User: A phenylalanine stands out among the valines and prolines on one face of my target, a DUF2771 family protein from Sciscionella. I have a nanobody design for it.

Target: MRRYLLPVILGSLLLLTACSAPKPGVSAFTDGDSVRMEPLQYCDVQGTNCTQNGNAAGRLEAVPGKPVQISVDGEISDAPWRVEYRMLDDAGNLSAACSPLYLPGQQFSYTVRPPQGQRLQLINVYQLGGRVTVGPRGVEFGVRGTWTALTAPGAQLPKPGEALCPNVSS

Starting nanobody: QVQLVESGGGLVRPGGSLRLSCAASGSIRGFLLMGWYRQAPGKQRELVARILYNGSTYYADSVKGRFTISRDNAKNAVYLQMNSLKPEDTAVYYCNALDTVRDWTEYWGQGTQVTVSS

Computed backbone of the complex, before any changes:
């Protein structure tokens, strides 16, 4: 009796291509409450293959006079990253502010502290990507990932491609 | 505050080489860009080369292929290797850095003279 081992099915190779690494997250904390956010958009390191999840925004109600602590996963801080946030004053005027641009390994967190009389509406975190252009006018970064926390009732996501910080492009 | 000090300038014949060094008094890890500018007598200061925090570079067309910029974070230094020097490369060379943490602050060195002449 000859025993043929026909053990390896090509189907097993197809299953290996379905798995992907978890995407990095951003956590926000204020006044005893927290949220962990998956990215709204996340690209590979070359910025060419992107996934989007329009439902990924976190909700974390900001309390006047209380800061919001932003913490990023280590994979986010392995590239340039920054925070932008939007606020309303008592007259309903919208304004924005940006964190410094943090270079790889500089820090893993940022504290959002709205000025007096400003009510925080949303917080965006951007990781800038491996695609970079250095030229006579400076540097341009591609965005690799975006994370958003909505921090007030009725706050809405920014329009796609809308960035408030310099040197960010889609 | 970070101070930038250039060195390595001098007199060289056409076709010769020089290596400029820019030493920082503190860490350069926080600099988005470092670079070299030059100013010849009677001319405006012009960009020569830039290096990004990740090693990516830019060169002005007039120096491309002859000059090489490099960065050493452990030594807190930026270098400009200048080969095949020409009389038109004669200028004062300035080191420059851009700090994104301190509200996009620029730092400048005092400059070093490079003279290319017979």
């Amino acid at each position: 009796m000859r025993r043929y081992l026909l053990p390896v099915i090509l189907g097993s190779l197809l299953l290996l291509t379905a798995c992907s690494a978890p995407k990095p997250g951003v956590s926000a904390f204020t006044d005893g409450d927290s949220v962990r956010m998956e990215p709204l958009q996340y690209c590979d390191v070359q910025g060419t293959n992107c996934t989007q999840n329009g439902n990924a925004a976190g909700r974390l109600e900001a309390v006047p006079g209380k800061p919001v602590q932003i913490s990023v996963d280590g994979e986010i801080s392995d590239a340039p990253w920054r925070v932008e946030y939007r606020m309303l004053d008592d007259a309903g005027n919208l304004s924005a502010a940006c964190s410094p641009l943090y270079l790889p390994g500089q820090q893993f967190s940022y504290t959002v502290r709205p000025p007096q009389g400003q009510r925080l509406q949303l917080i965006n975190v951007y990781q800038l990507g491996g695609r970079v252009t250095v030229g006579p006018r400076g540097v341009e970064f591609g965005v690799r990932g975006t994370w958003t926390a909505l921090t007030a009732p009725g706050a809405q996501l920014p329009k796609p491609g809308e960035a408030l910080c310099p040197n960010v492009s889609s | 505050q970070v101070q930038l000090v250039e060195s390595g300038g001098g007199l060289v014949r056409p076709g010769g080489s020089l290596r400029l060094s820019c030493a920082a008094s503190g860490s350069i890890r926080g600099f988005l860009l470092m670079g070299w500018y030059r100013q010849a007598p009677g001319k405006q200061r012009e960009l020569v080369a830039r290096i990004l925090y990740n090693g990516s570079t830019y060169y002005a067309d007039s120096v491309k292929g002859r000059f090489t910029i490099s960065r050493d974070n452990a030594k807190n230094a930026v270098y400009l290797q200048m080969n095949s020097l020409k009389p038109e490369d004669t200028a004062v060379y300035y080191c420059n850095a851009l700090d994104t943490v301190r509200d996009w602050t620029e730092y400048w060195g005092q400059g070093t003279q490079v003279t290319v002449s017979s």

How should I read the results for its mutants?

Reply: Nothing here has been measured: the structures and all effects on binding are computed predictions. Each mutant is compared with the parent sequence, meaning the best design so far. Numbering runs sequentially along each chain and follows no antibody scheme.

User: Would the L52R mutant be a stronger or a weaker candidate for binding the target?

Reply: Much weaker, by prediction. Leu52, in the binder's CDR2 loop, rests against target Val132 and Val139. With arginine there, no reliable binding arrangement emerges, probably because those valines offer nothing to offset a buried charge.

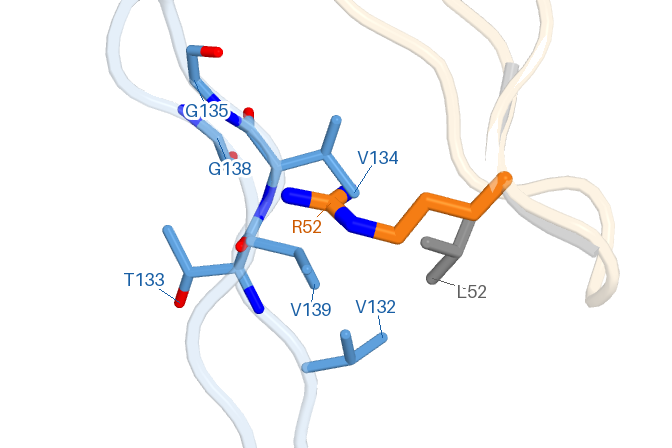
L52R laid onto the parent's pose, with the old side chain gray, the new one orange, and target residues including Val132 and Val139 blue. Throughout, dashed lines are the polar contacts of just the one model drawn; the text goes by what most predictions agree on, which may be fewer bonds.

User: Does R102V make this nanobody a better binder?

Reply: No, it is predicted to be about the same. Arg102 in CDR3 has no consistent partner, whereas valine meets target Cys98. Elsewhere, binder Arg29 and Thr100 gain contacts while Leu52 loses target Val132, so the changes may offset each other. The parent sequence stays.

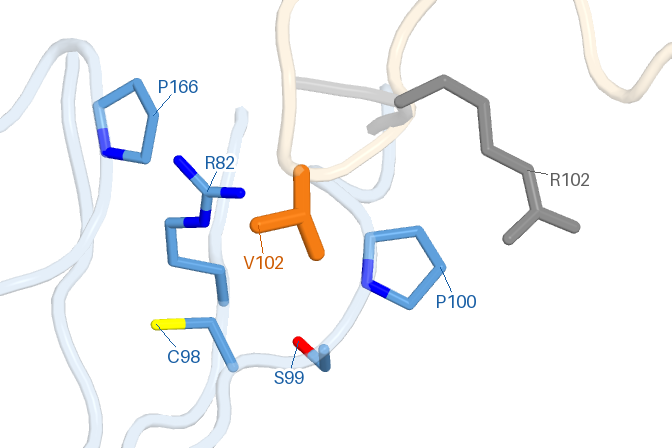
R102V near target Arg82, Cys98 and Pro100, with the old binder laid onto the new pose.

User: What's the likely effect of N54Y?

Reply: Likely a large loss in predicted binding. Asn54 in CDR2 only grazes target Val132, yet the mutant cannot be placed with confidence. So light a contact explains little, though there may be no room for a ring.

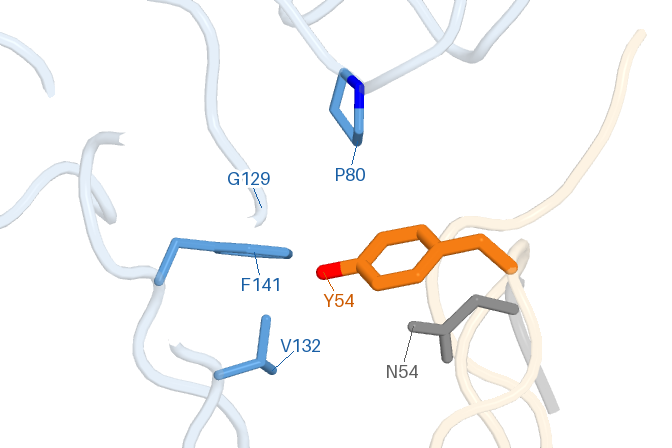
N54Y with target Pro80, Gly129, Val132 and Phe141.

User: Explain how L32Q changes binding to the target.

Reply: It sharply erodes modelled binding. Leu32 in CDR1 lies against target Val139 and Phe141, and with glutamine the complex becomes uncertain. The two side chains are similar in size, which suggests that the polar amide is what suits this greasy patch poorly.

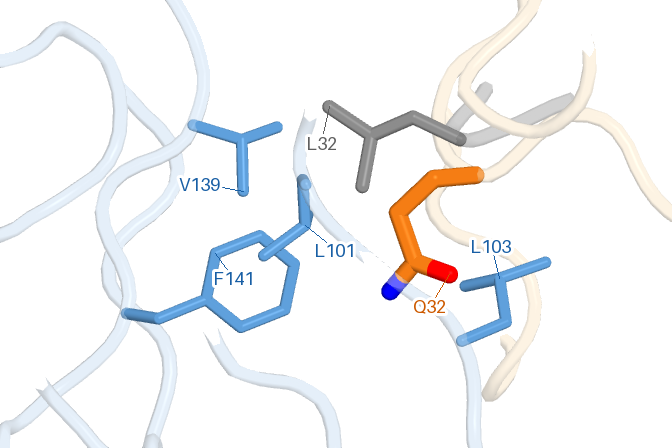
L32Q with target Leu101, Leu103, Val139 and Phe141.

User: Would F31Q+L32R+L52F be a stronger or a weaker candidate?

Reply: Far weaker, the prediction suggests. In the parent, binder Phe31 brushes target Leu103, while Leu32 and Leu52 together cover target Val132, Val139 and Phe141. The mutant has no dependable pose. A charge at position 32 is a plausible cause, but the substitutions cannot be judged separately.

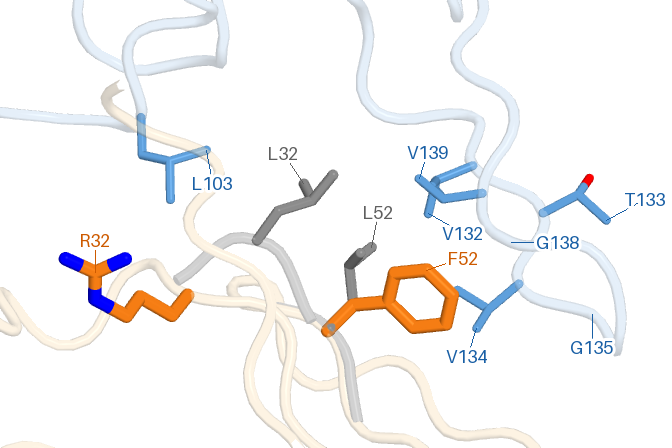
L52F and L32R laid onto the parent's pose, near target Leu103, Val132 and Val139.

User: Does R50V+L52I+R102V make it a better binder?

Reply: Yes, a far better one in the model, and it becomes the parent sequence. The pose shifts. In CDR2, Arg50 lies on target Val134 and hydrogen bonds to the backbone of Gly135 and Pro136, whereas Val50 sits against target Val139. Position 52 trades the target's valines for Phe141. In CDR3, Val102 meets target Pro100, and its backbone hydrogen bonds to target Arg82.

CDR1 also resettles: Leu32 moves from target Val139 to Leu101, and binder Leu33 picks up Val139 and Phe141. Compact nonpolar side chains may let the hydrophobic faces fit more closely, but the credit belongs to the combination.

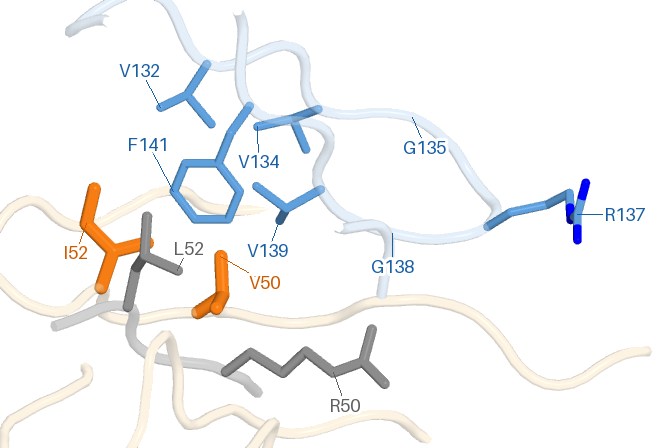
R50V and L52I with target Val132, Val134, Val139 and Phe141.

User: What's the likely effect of V102E?

Reply: A loss in binding is expected. Glutamate keeps neither valine's contact with target Pro100 nor its backbone bond to target Arg82. Although that arginine is nearby, no steady salt bridge forms, so the parent keeps valine.

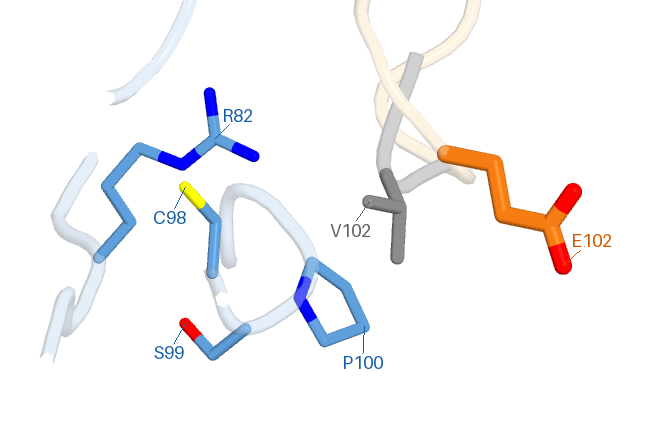
V102E with target Arg82, Cys98, Ser99 and Pro100.

User: Briefly, how does F31V+L33V+E106F change binding?

Reply: It greatly erodes predicted binding, though the substituted residues' own contacts don't show why. Binder position 31 still grazes target Leu103, position 33 still meets Val139 and Phe141, and position 106 still has no regular partner. The losses lie elsewhere: binder Thr100 leaves target Leu103, and Val102 loses its bond to target Arg82. No single substitution can be blamed.

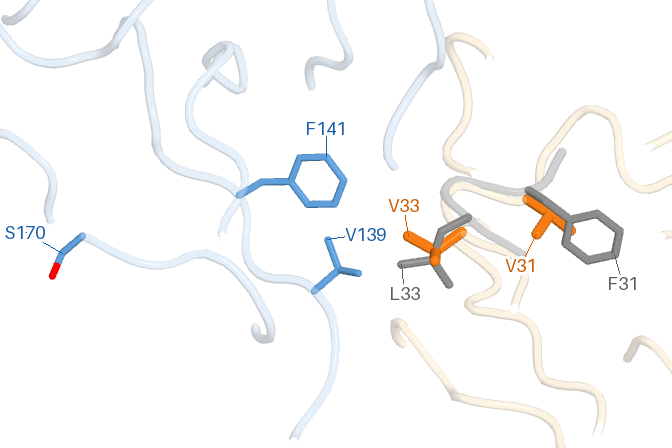
L33V and F31V with target Val139, Phe141 and Ser170.

User: Would Y58N be a stronger or a weaker candidate?

Reply: Much weaker, as modelled. Tyr58 in CDR2 covers target Val132 and Val134. Asparagine keeps Val134 and hydrogen bonds to the backbone of Val132, but CDR3 loses its backbone bonds to target Leu101 and Arg82. A small polar residue here may tilt the binder at that loop's expense.

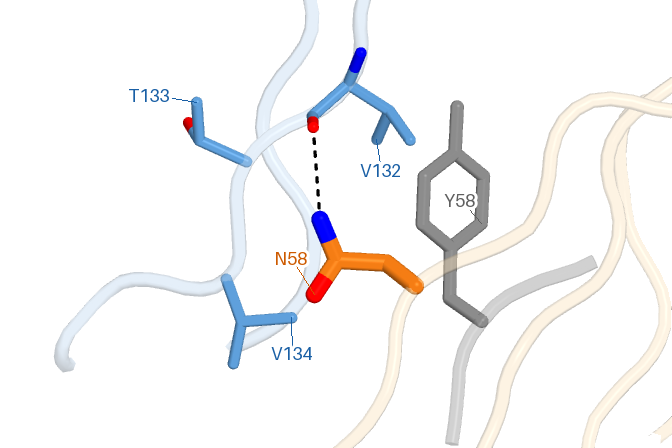
Y58N with target Val132, Thr133 and Val134.

User: Does R29N+L32W+I52V make it a better binder?

Reply: No, it is predicted to be far worse. In the parent, binder Arg29 touches target Pro100, Leu32 touches target Leu101 and Phe141, and Ile52 also meets Phe141. The mutant finds no convincing position on the target. Tryptophan could be too bulky, though either accompanying substitution may contribute.

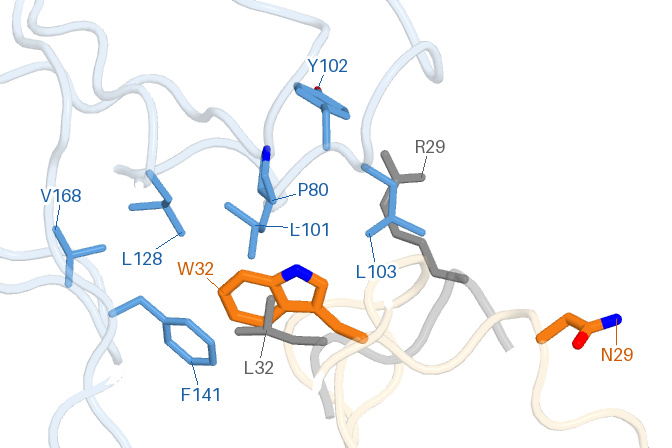
L32W and R29N with target Pro80, Leu101, Leu103 and Phe141.

User: What's the likely effect of W104F?

Reply: Likely a gain in computed binding, and the substitution is carried forward. Trp104 in CDR3 lies against target Leu101, Asn167 and Val168. Phenylalanine keeps Leu101 and Val168 and reaches target Arg82, while binder Val102 adds target Cys98. The smaller ring may let the loop settle more snugly.

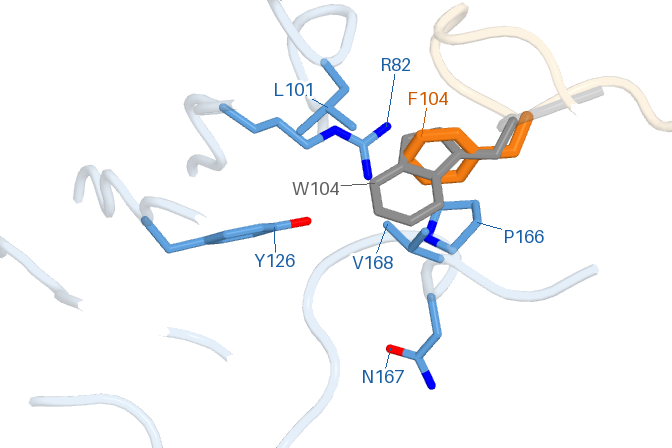
W104F with target Arg82, Leu101, Asn167 and Val168.

User: How does Y53M change binding?

Reply: It severely erodes predicted binding. Tyr53 in CDR2 nestles against target Pro80, Leu103 and Pro104, and methionine leaves the complex unresolved. Aromatic rings stack well on prolines, which a flexible chain probably cannot reproduce.

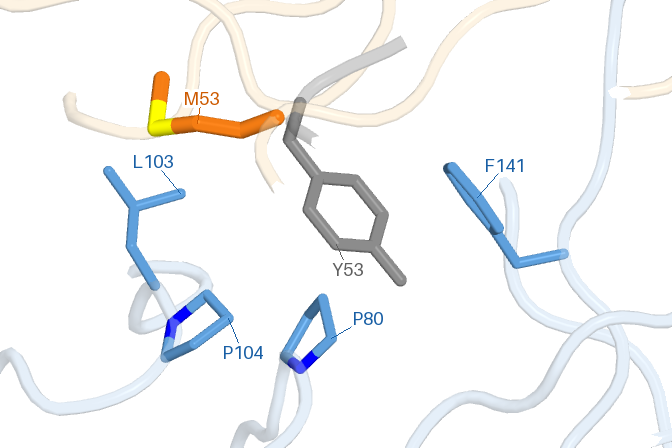
Y53M with target Pro80, Leu103, Pro104 and Phe141.

User: Would V101T be a stronger or a weaker candidate?

Reply: Stronger, by prediction, so it joins the parent sequence. At this CDR3 position, valine and threonine both merely skim target Arg82 and Pro100, so the contacts don't explain the gain. Threonine has a similar shape, and its hydroxyl may be more comfortable if the position faces water.

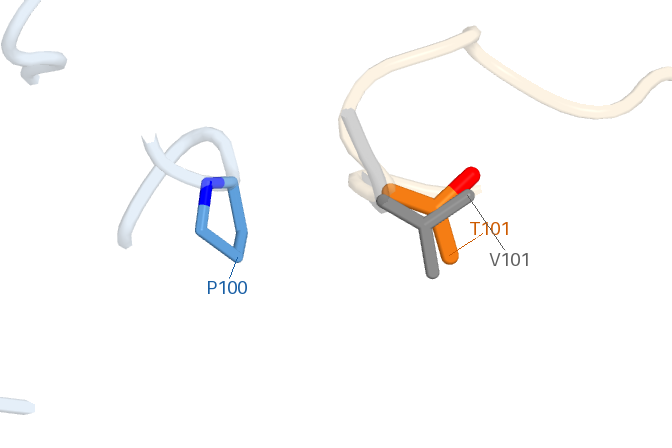
V101T beside target Pro100.

User: Does L32F make it a better binder?

Reply: No, a much worse one in the model. Phenylalanine keeps leucine's contacts with target Leu101 and Phe141 and adds Pro80, Leu103 and Leu128. However, binder Thr100 loses target Leu103, and Val102 loses target Pro100 and the bond to Arg82. The larger ring seems to gain its contacts by displacing CDR3.

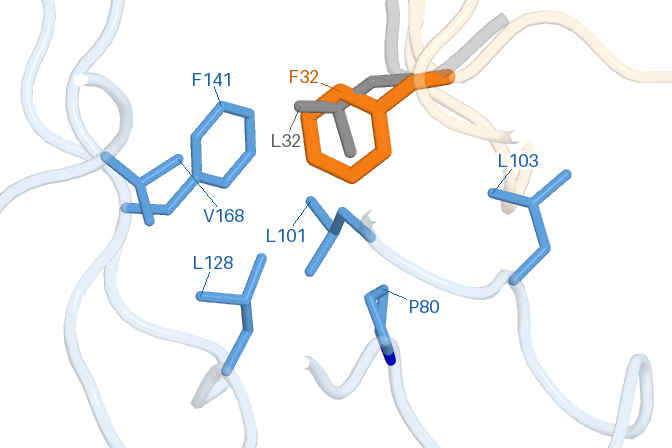
L32F with target Pro80, Leu101, Leu103, Leu128 and Phe141.

User: What's the likely effect of Y53N?

Reply: A large loss in binding is expected. With the tyrosine gone from target Pro80, Leu103 and Pro104, no trustworthy pose remains. Asparagine is presumably too short and polar to cover that surface.

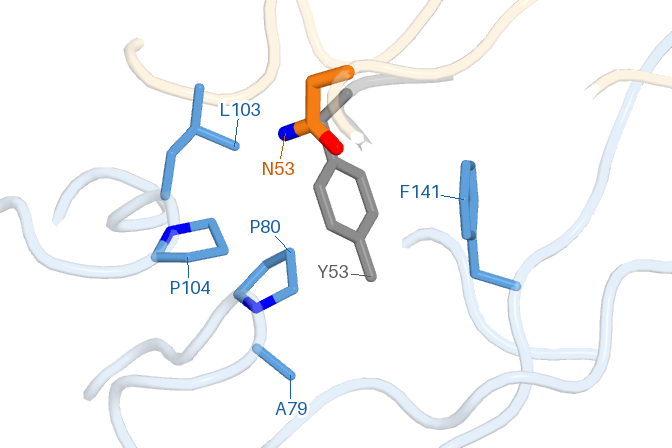
Y53N laid onto the parent's pose, near target Pro80, Leu103 and Pro104.

User: Explain briefly how V102R changes binding.

Reply: It strongly erodes modelled binding. Val102 rests on target Ser99 and Pro100, with its backbone bonded to target Arg82, while arginine makes no lasting contact. Repulsion from Arg82 may play a part. The reverse substitution is about neutral in the starting design, so valine's value appears to depend on the shifted pose or the other substitutions.

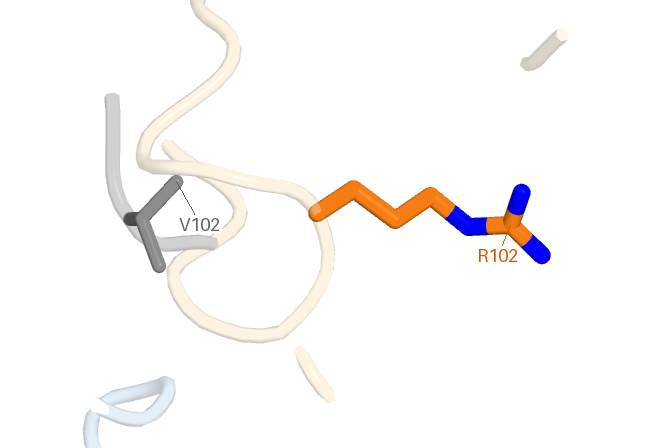
V102R with the old binder laid onto the new pose and no target residue close enough to draw.

User: Would Y53I be a stronger or a weaker candidate?

Reply: Far weaker, according to the prediction. Tyrosine spans target Pro80, Leu103 and Pro104, but the isoleucine mutant has no well-defined placement. Taken with methionine and asparagine, this suggests that hydrophobicity alone is insufficient and that tyrosine's shape and reach matter.

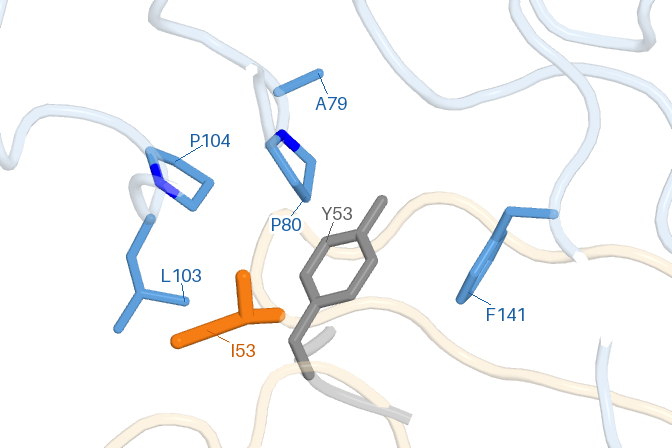
Y53I with target Ala79, Pro80, Leu103 and Pro104.

User: Does Y58I make it a better binder?

Reply: No, predicted binding is essentially unchanged, and the parent keeps tyrosine. Isoleucine holds target Val132 but gives up Val134, and binder Leu47 loses target Gly138 and its backbone bond to Pro136. Set beside asparagine, this suggests that position 58 needs nonpolar surface but can do without a ring.

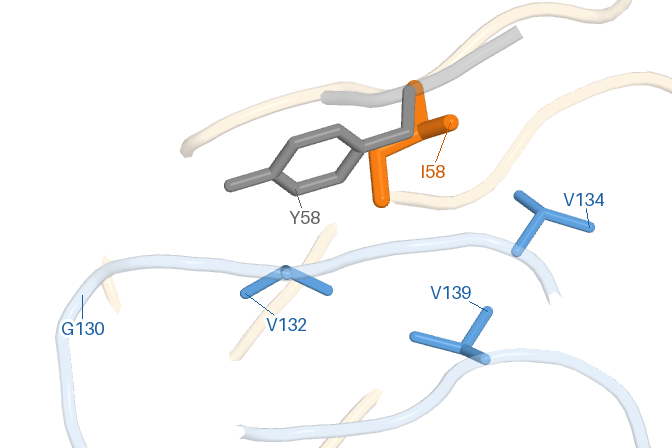
Y58I with target Gly130, Val132, Val134 and Val139.

User: Which design comes out best overall?

Reply: The one carrying R50V+L52I+V101T+R102V+W104F. It is predicted to bind far better than the starting nanobody, and its interface is modelled with confidence.

Its sequence: QVQLVESGGGLVRPGGSLRLSCAASGSIRGFLLMGWYRQAPGKQRELVAVIIYNGSTYYADSVKGRFTISRDNAKNAVYLQMNSLKPEDTAVYYCNALDTTVDFTEYWGQGTQVTVSS

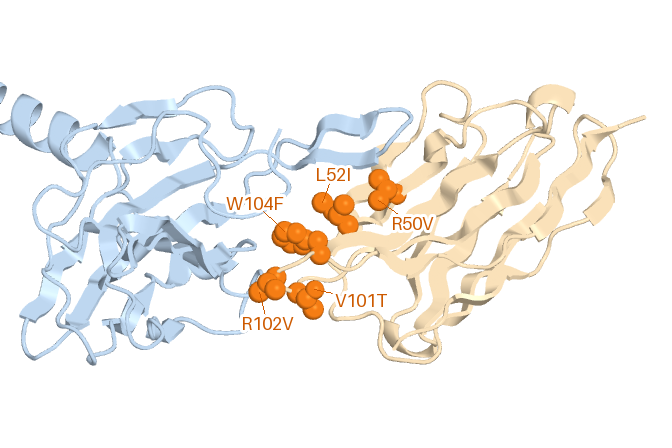
The whole final complex, with the target pale blue, the binder pale orange, and side chains that differ from the start as orange spheres.

User: What does this target want from a binder?

Reply: The predictions favor closely fitted, mostly nonpolar side chains. Binder Leu32, Leu33, Val50 and Ile52 form an aliphatic cluster around target Val139 and Phe141, and position 32 prefers leucine to both a polar amide and a larger ring. Binder Tyr53 covers target Pro80, Leu103 and Pro104, and none of its tested replacements is tolerated. Position 58 accepts tyrosine or isoleucine against target Val132. The framework also takes part, with Leu47 on target Val134, Pro136 and Gly138 and Gln44 hydrogen bonded to target Arg137, though no mutant tests either.

In CDR3, the predictions favor Thr100 paired backbone to backbone with target Leu101, followed by Thr101, a compact Val102 whose backbone reaches target Arg82, and phenylalanine over tryptophan at 104. They argue against charge at binder position 52 or, in this pose, at 102, against asparagine at 58, and against extra bulk at 32 or 54. Added contacts elsewhere appear to be a poor trade when they cost CDR3 its backbone hydrogen bonds.